Biochemist: Which surface of the target does the binder cover?

Structural biologist: A patch of the small ribosomal subunit protein eS24 from Thermoprotei, made up of a loop between strands and a nearby helix. All structures and outcomes here are computed, and none has been confirmed by experiment.

Biochemist: The target sequence is: MKRFIVAEGFKVEVLEEWENKLVERRELIVRINHPAGGTPPRAEVRSEIAKMLGVDADLVYVRSIRTEYGMCESVARVHVYYDVGRALKVEPEHVIRKNRGERGE

The starting minibinder, our first parent, is: GLRREIERLARRARAKYGERNARAFERMRKLYSLKELRRILEAALESRDSKADVVRDMERLAQ

Predicted complex (target, then binder):
């Protein structure tokens, strides 16, 4: 199943998705196309993915964004939890902080 | 019963993932219900993730 969303300045497309039953989360690989700017901030990517999936942003965590050679495309690893309590227990605090925009925003 | 099933699953998980995983699980016994402990062990034994990733996840669940 393929999903995407077009935001102002970038587009996100789901490349892969699977379930991690042990920690009760969905894991996504997404492509981000950002032709008019640099890599979007994690908080903005998080928000657009939450909209795309129809879930609360508190459930969505962008783990990493790697910009590919060619400078307009990035690949991100994203965790989508079923429950906020599980997210806060399992996600490293620095990932949580970056997704809230607490550093570099 | 449920406790006996959990002990059987815990022995299998220890054999598969080693002592770090077993120690994490022992901490979990105080944090989770018996039903949750069975679910956790079953998910760990069914996992296709690397041993290192499963152990790390178990440690996160155990804090």

Mutations are always in the binder. What about L to R at position 31 with L to Q at position 61?

Structural biologist: L31 has no lasting target contact, while L61, in helix 4, rests against target L22 and R86. The design is predicted to bind much worse, with no reliable placement. Polar glutamine may suit L22 poorly.

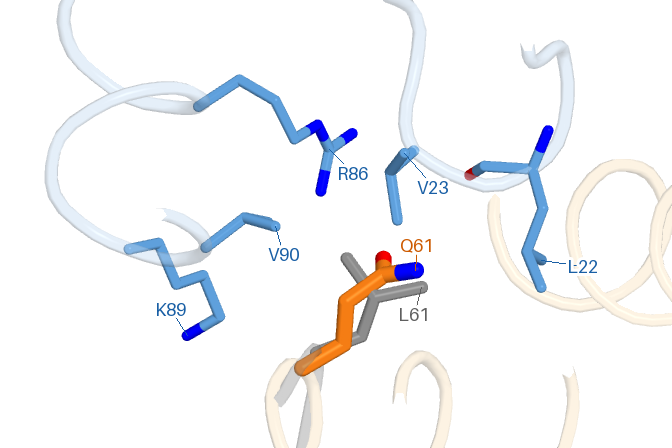
L to Q at position 61, overlaid on the parent's pose near target L22, V23 and R86, with old side chain gray, new orange and target blue. Throughout, dashed lines are the polar contacts of just the one model drawn; only those that persist from model to model count as bonds in the text.

Biochemist: And A to V at position 43 with L to I at position 61?

Structural biologist: A43, in helix 3, lies against target K21 and L22, and L61 shares L22. These mutations are expected to hurt. The binder shifts, bringing V43 to target V23, R86 and V90, and I61 to N20 and L22. Branching near the backbone may spoil the original fit.

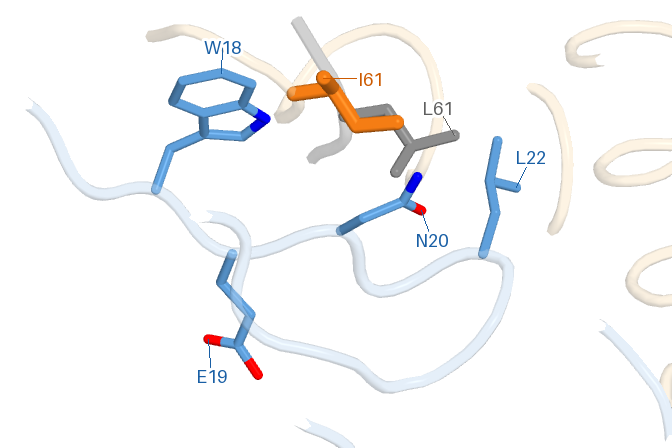
L to I at position 61 near target N20 and L22, with the parent overlaid on the new pose.

Biochemist: Next, I to V at position 40, D to F at position 57 and L to Q at position 61?

Structural biologist: I40 grazes target L22, D57 meets L22 and V23, and L61 covers L22 and R86. The combination is predicted to be very damaging and leaves the pose uncertain, perhaps because it reshapes so much around L22.

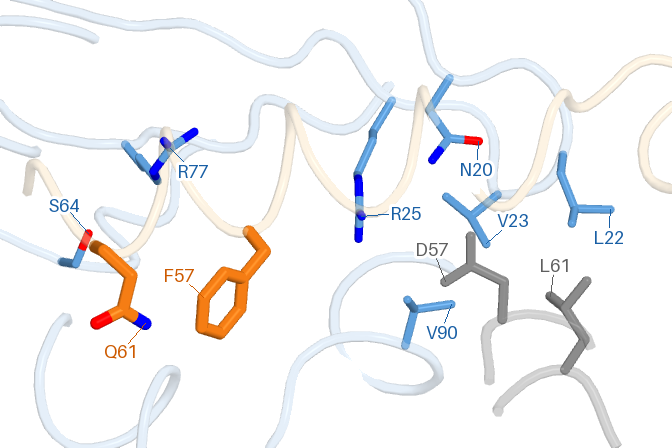
D to F at position 57 and L to Q at position 61 on the parent's pose, near target L22 and V23.

Biochemist: What if Y to N at position 32 accompanies L to Q at position 61?

Structural biologist: Y32, in a loop, brushes target R86 and K89, and L61 also reaches R86. The pair is predicted to diminish binding sharply, with no dependable pose. Q61 is a recurring suspect, though never tested alone.

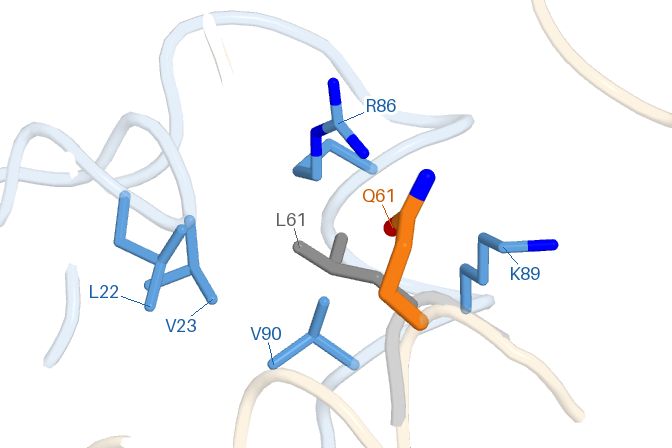
L to Q at position 61 on the parent's pose, beside target L22 and R86.

Biochemist: How about L to W at position 61 and Q to E at position 63?

Structural biologist: L61 sits on target L22 and R86, and the terminal Q63 skims K89. This is expected to hurt badly, and no convincing complex emerges. Tryptophan may be too bulky there.

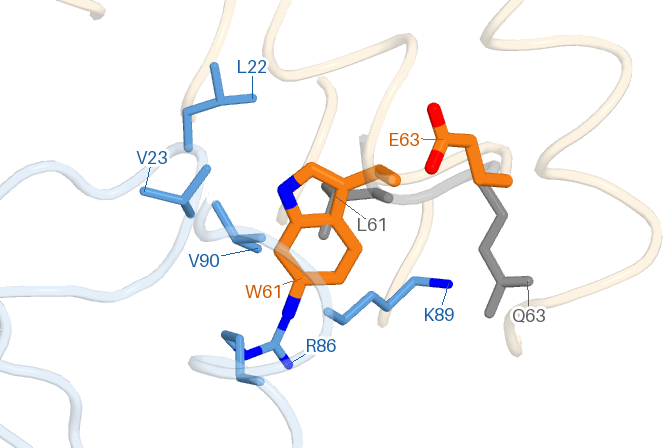
L to W at position 61 and Q to E at position 63, near target L22, R86 and K89.

Biochemist: Then A to L at position 43 with R to Y at position 60?

Structural biologist: A43 touches target K21 and L22, and R60 leans on V90. Binding is predicted to be far worse, with placement unresolved. Position 43 may have little spare room.

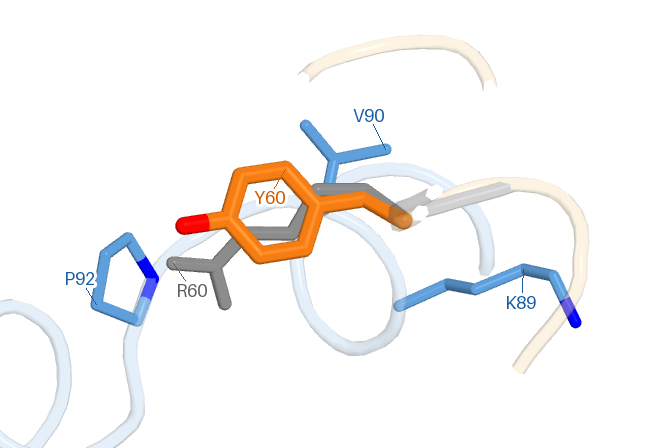
R to Y at position 60 on the parent's pose, near target K89, V90 and P92.

Biochemist: And D to T at position 57, R to Y at position 60 and L to W at position 61?

Structural biologist: The originals form helix 4's face against target L22, V23, R86 and V90. Replacing them is predicted to be highly damaging. Without a trustworthy pose, the cause stays open.

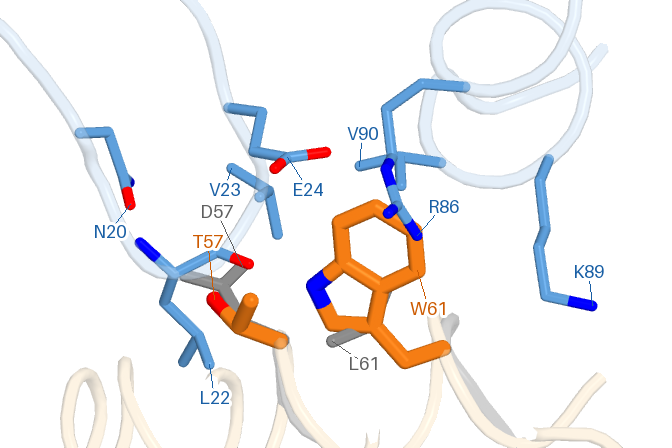
L to W at position 61 and D to T at position 57 on the parent's pose, near target L22 and V23.

Biochemist: What about D to T at position 53 and R to E at position 56?

Structural biologist: Neither helix 4 residue contacts the target steadily. The design is predicted to bind better and becomes the parent. T53 and E56 make no steady contact either, but D57 gains a hydrogen bond to target N20 and a salt bridge with R25, and R60 reaches P92. The effect seems indirect, perhaps from altered charge along the helix.

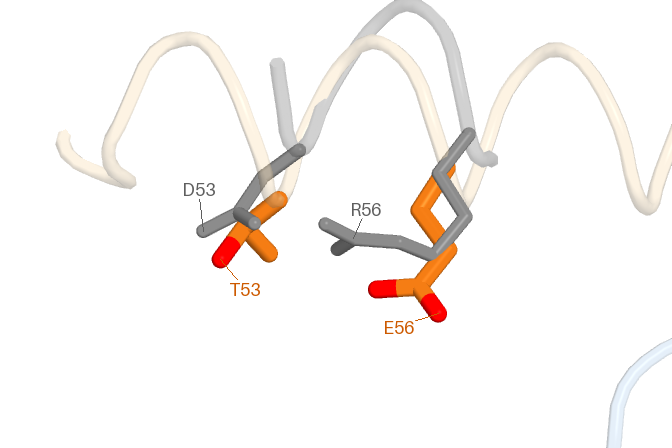
R to E at position 56 and D to T at position 53, with no target residue close enough to show.

Biochemist: Now A to F at position 43, D to N at position 49 and D to E at position 57?

Structural biologist: A43 adjoins target K21 and L22, D49 grazes N20, and D57 bonds to N20 and R25. These are predicted to diminish binding greatly, leaving no credible pose. Phenylalanine may crowd the loop, and glutamate may overreach aspartate's partners.

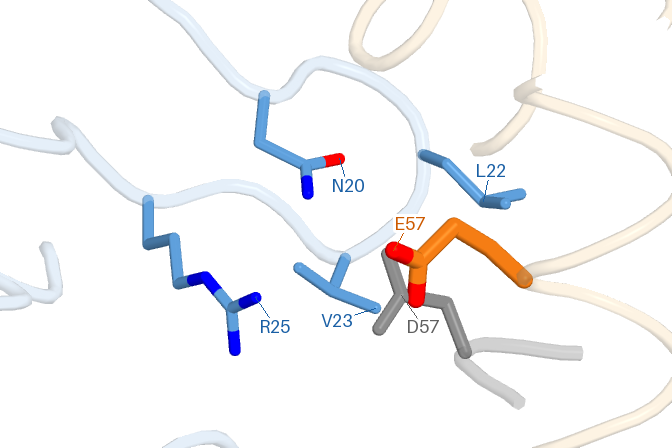
D to E at position 57 on the parent's pose, near target N20 and R25.

Biochemist: And I to F at position 40, S to N at position 47 and D to S at position 49?

Structural biologist: I40 only brushes target L22. In the loop before helix 4, S47 has no regular partner and D49 just reaches N20. The set is predicted to boost binding greatly and becomes the parent.

F40 presses against target L22, N47 hydrogen-bonds to N20, and S49 to W18 and E27. Binder R48 and E56 gain salt bridges with target E16 and R63, although R39, A44 and R60 lose some packing and D57 now lies near the like-charged E27. Fuller coverage of L22 and a neutral serine beside acidic E27 plausibly help, but their shares can't be separated.

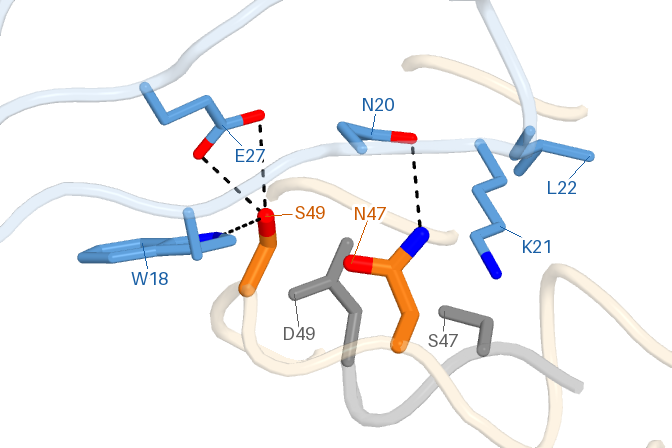
D to S at position 49 and S to N at position 47, near target W18, N20 and E27.

Biochemist: What of R to P at position 39, A to N at position 44 and N to Q at position 47?

Structural biologist: R39 forms a salt bridge with target E24, A44 skims L22, and N47 bonds to N20. The design is predicted to bind far worse and finds no settled placement. Proline removes the charge and may distort helix 3.

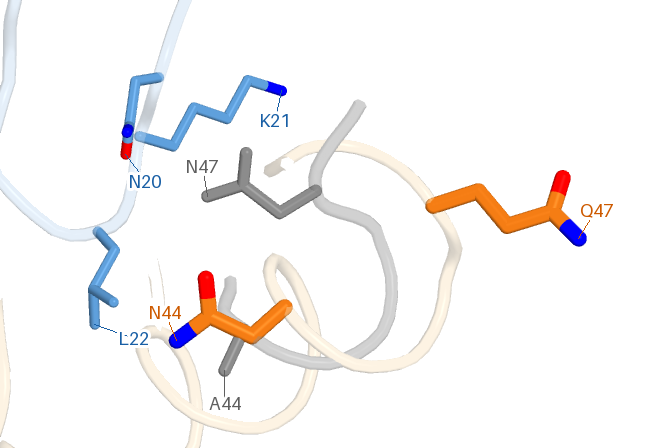
N to Q at position 47 and A to N at position 44 on the parent's pose, near target N20 and L22.

Biochemist: Next, F to N at position 40 and R to A at position 60?

Structural biologist: F40 covers target L22, and R60 hydrogen-bonds to the backbone of K89 and V90. This is expected to hurt considerably. In a changed pose, N40 bonds to target E24 and the K21 backbone, while A60 has no stable partner. The new bonds apparently can't replace what is lost.

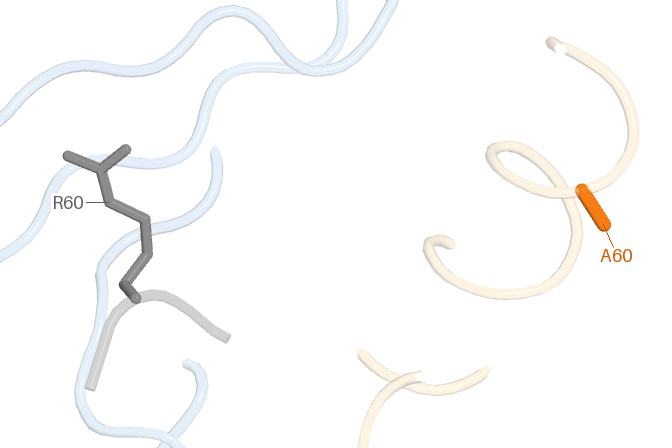
R to A at position 60, with the parent overlaid on the new pose and no target residue within range.

Biochemist: And F to M at position 40, E to P at position 56 and R to T at position 60?

Structural biologist: Their target partners are L22, R63 and the K89 and V90 backbone, respectively. The trio is predicted to be severely damaging. The binder moves, M40 merely grazes target L22 and R86, and P56 and T60 hold nothing steadily. Helix 4 probably suffers from losing its polar anchors and accommodating proline.

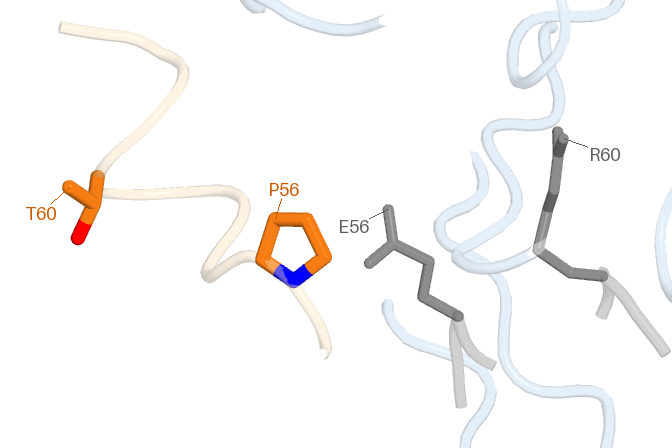
R to T at position 60 and E to P at position 56, with the parent overlaid on the new pose and no target residue nearby.

Biochemist: How about F to Y at position 40 and L to F at position 61?

Structural biologist: Both rest on target L22, and L61 now meets V23 too. A much worse binder is predicted, with its position in doubt. Extra bulk around L22 may not fit.

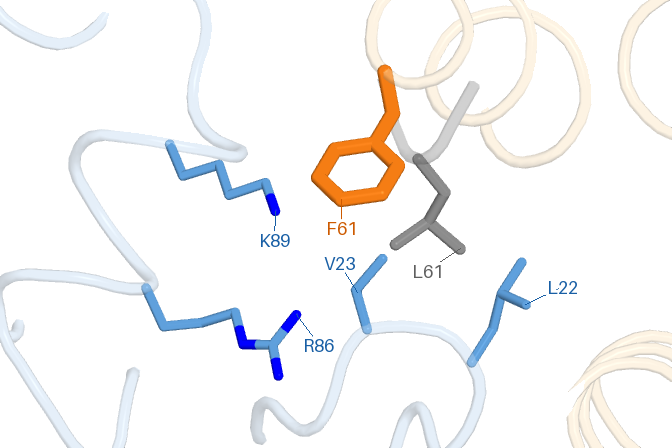
L to F at position 61 on the parent's pose, near target L22 and V23.

Biochemist: And F to Y at position 40 with R to L at position 48?

Structural biologist: F40 contacts target L22, while R48 lies against W18 and pairs with E16. These mutations are predicted to diminish binding steeply, and no firm pose results. Leucine can't keep the salt bridge, and tyrosine's hydroxyl may be awkward to bury.

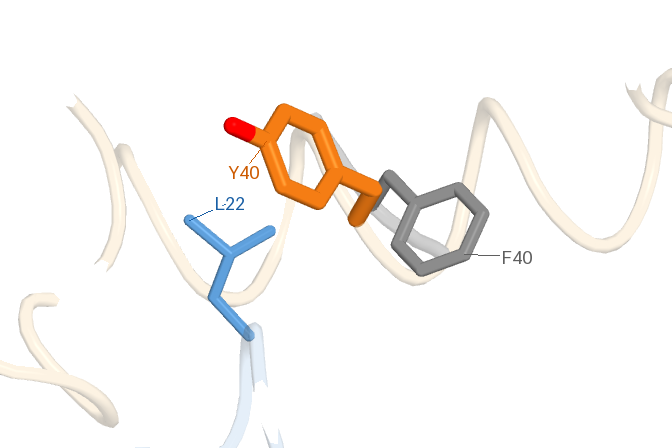
F to Y at position 40 on the parent's pose, beside target L22.

Biochemist: What about V to F at position 54, E to D at position 56 and R to A at position 60?

Structural biologist: V54 lightly touches target L22, E56 pairs with R63, and R60 holds the K89 and V90 backbone. The design is predicted to bind much worse. F54 meets target L22, D56 keeps R63 and adds P92, and A60 touches V90. However, R60's hydrogen bonds vanish, as do those from N47 and D57 to target N20 and from S49 to W18. Added packing seems a poor trade for that network.

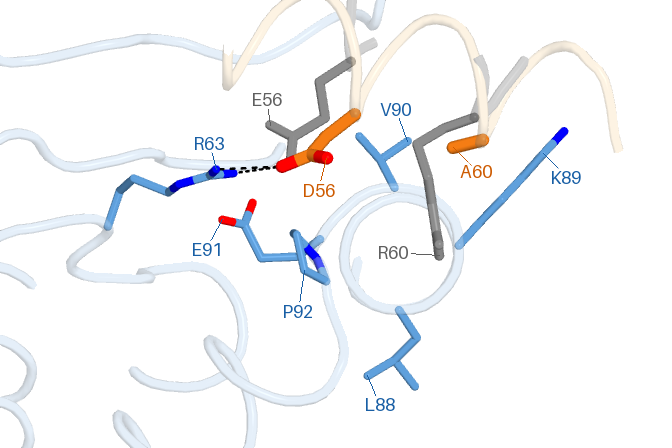
R to A at position 60 and E to D at position 56, near target R63, V90 and P92.

Biochemist: And F to Q at position 40, A to M at position 43 and D to Q at position 57?

Structural biologist: All three touch target L22, and D57 also bonds to N20 and R25. This is expected to hurt greatly, with no reliable pose. Losing the ring and the charge while enlarging position 43 could each contribute.

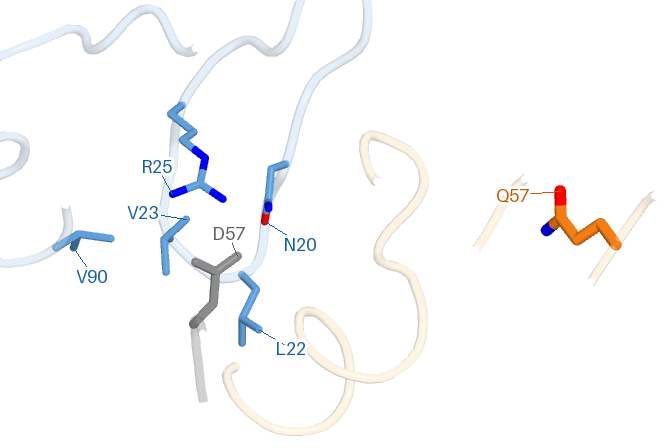
D to Q at position 57 on the parent's pose, near target N20, L22 and R25.

Biochemist: Which design is best overall?

Structural biologist: The one carrying F40, N47, S49, T53 and E56. It is predicted to bind far better than the start, with a confidently modelled interface.

Its sequence is: GLRREIERLARRARAKYGERNARAFERMRKLYSLKELRRFLEAALENRSSKATVVEDMERLAQ

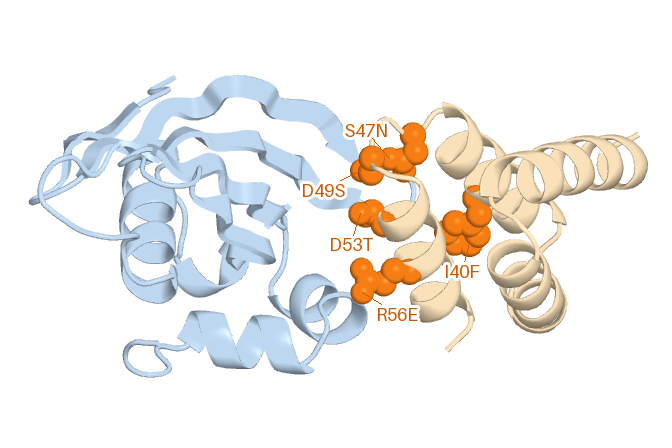
The final complex, with target pale blue, binder pale orange and side chains that differ from the start as orange spheres.

Biochemist: So what does this target want?

Structural biologist: The predictions favor a snug nonpolar surround for target L22, made from binder F40, a small A43, M58 and L61. Around it they favor hydrogen bonds from N47 and D57 to target N20, from S49 to W18 and E27, and from R60 to the K89 and V90 backbone. Binder R39, R48, E56 and D57 complement the charges of target E24, E16, R63 and R25, respectively.

They disfavor enlarging position 43, replacing F40, D57, R60 or L61, and putting proline in the contacting helices. Since mutations always come in groups, each preference for a single position remains an inference.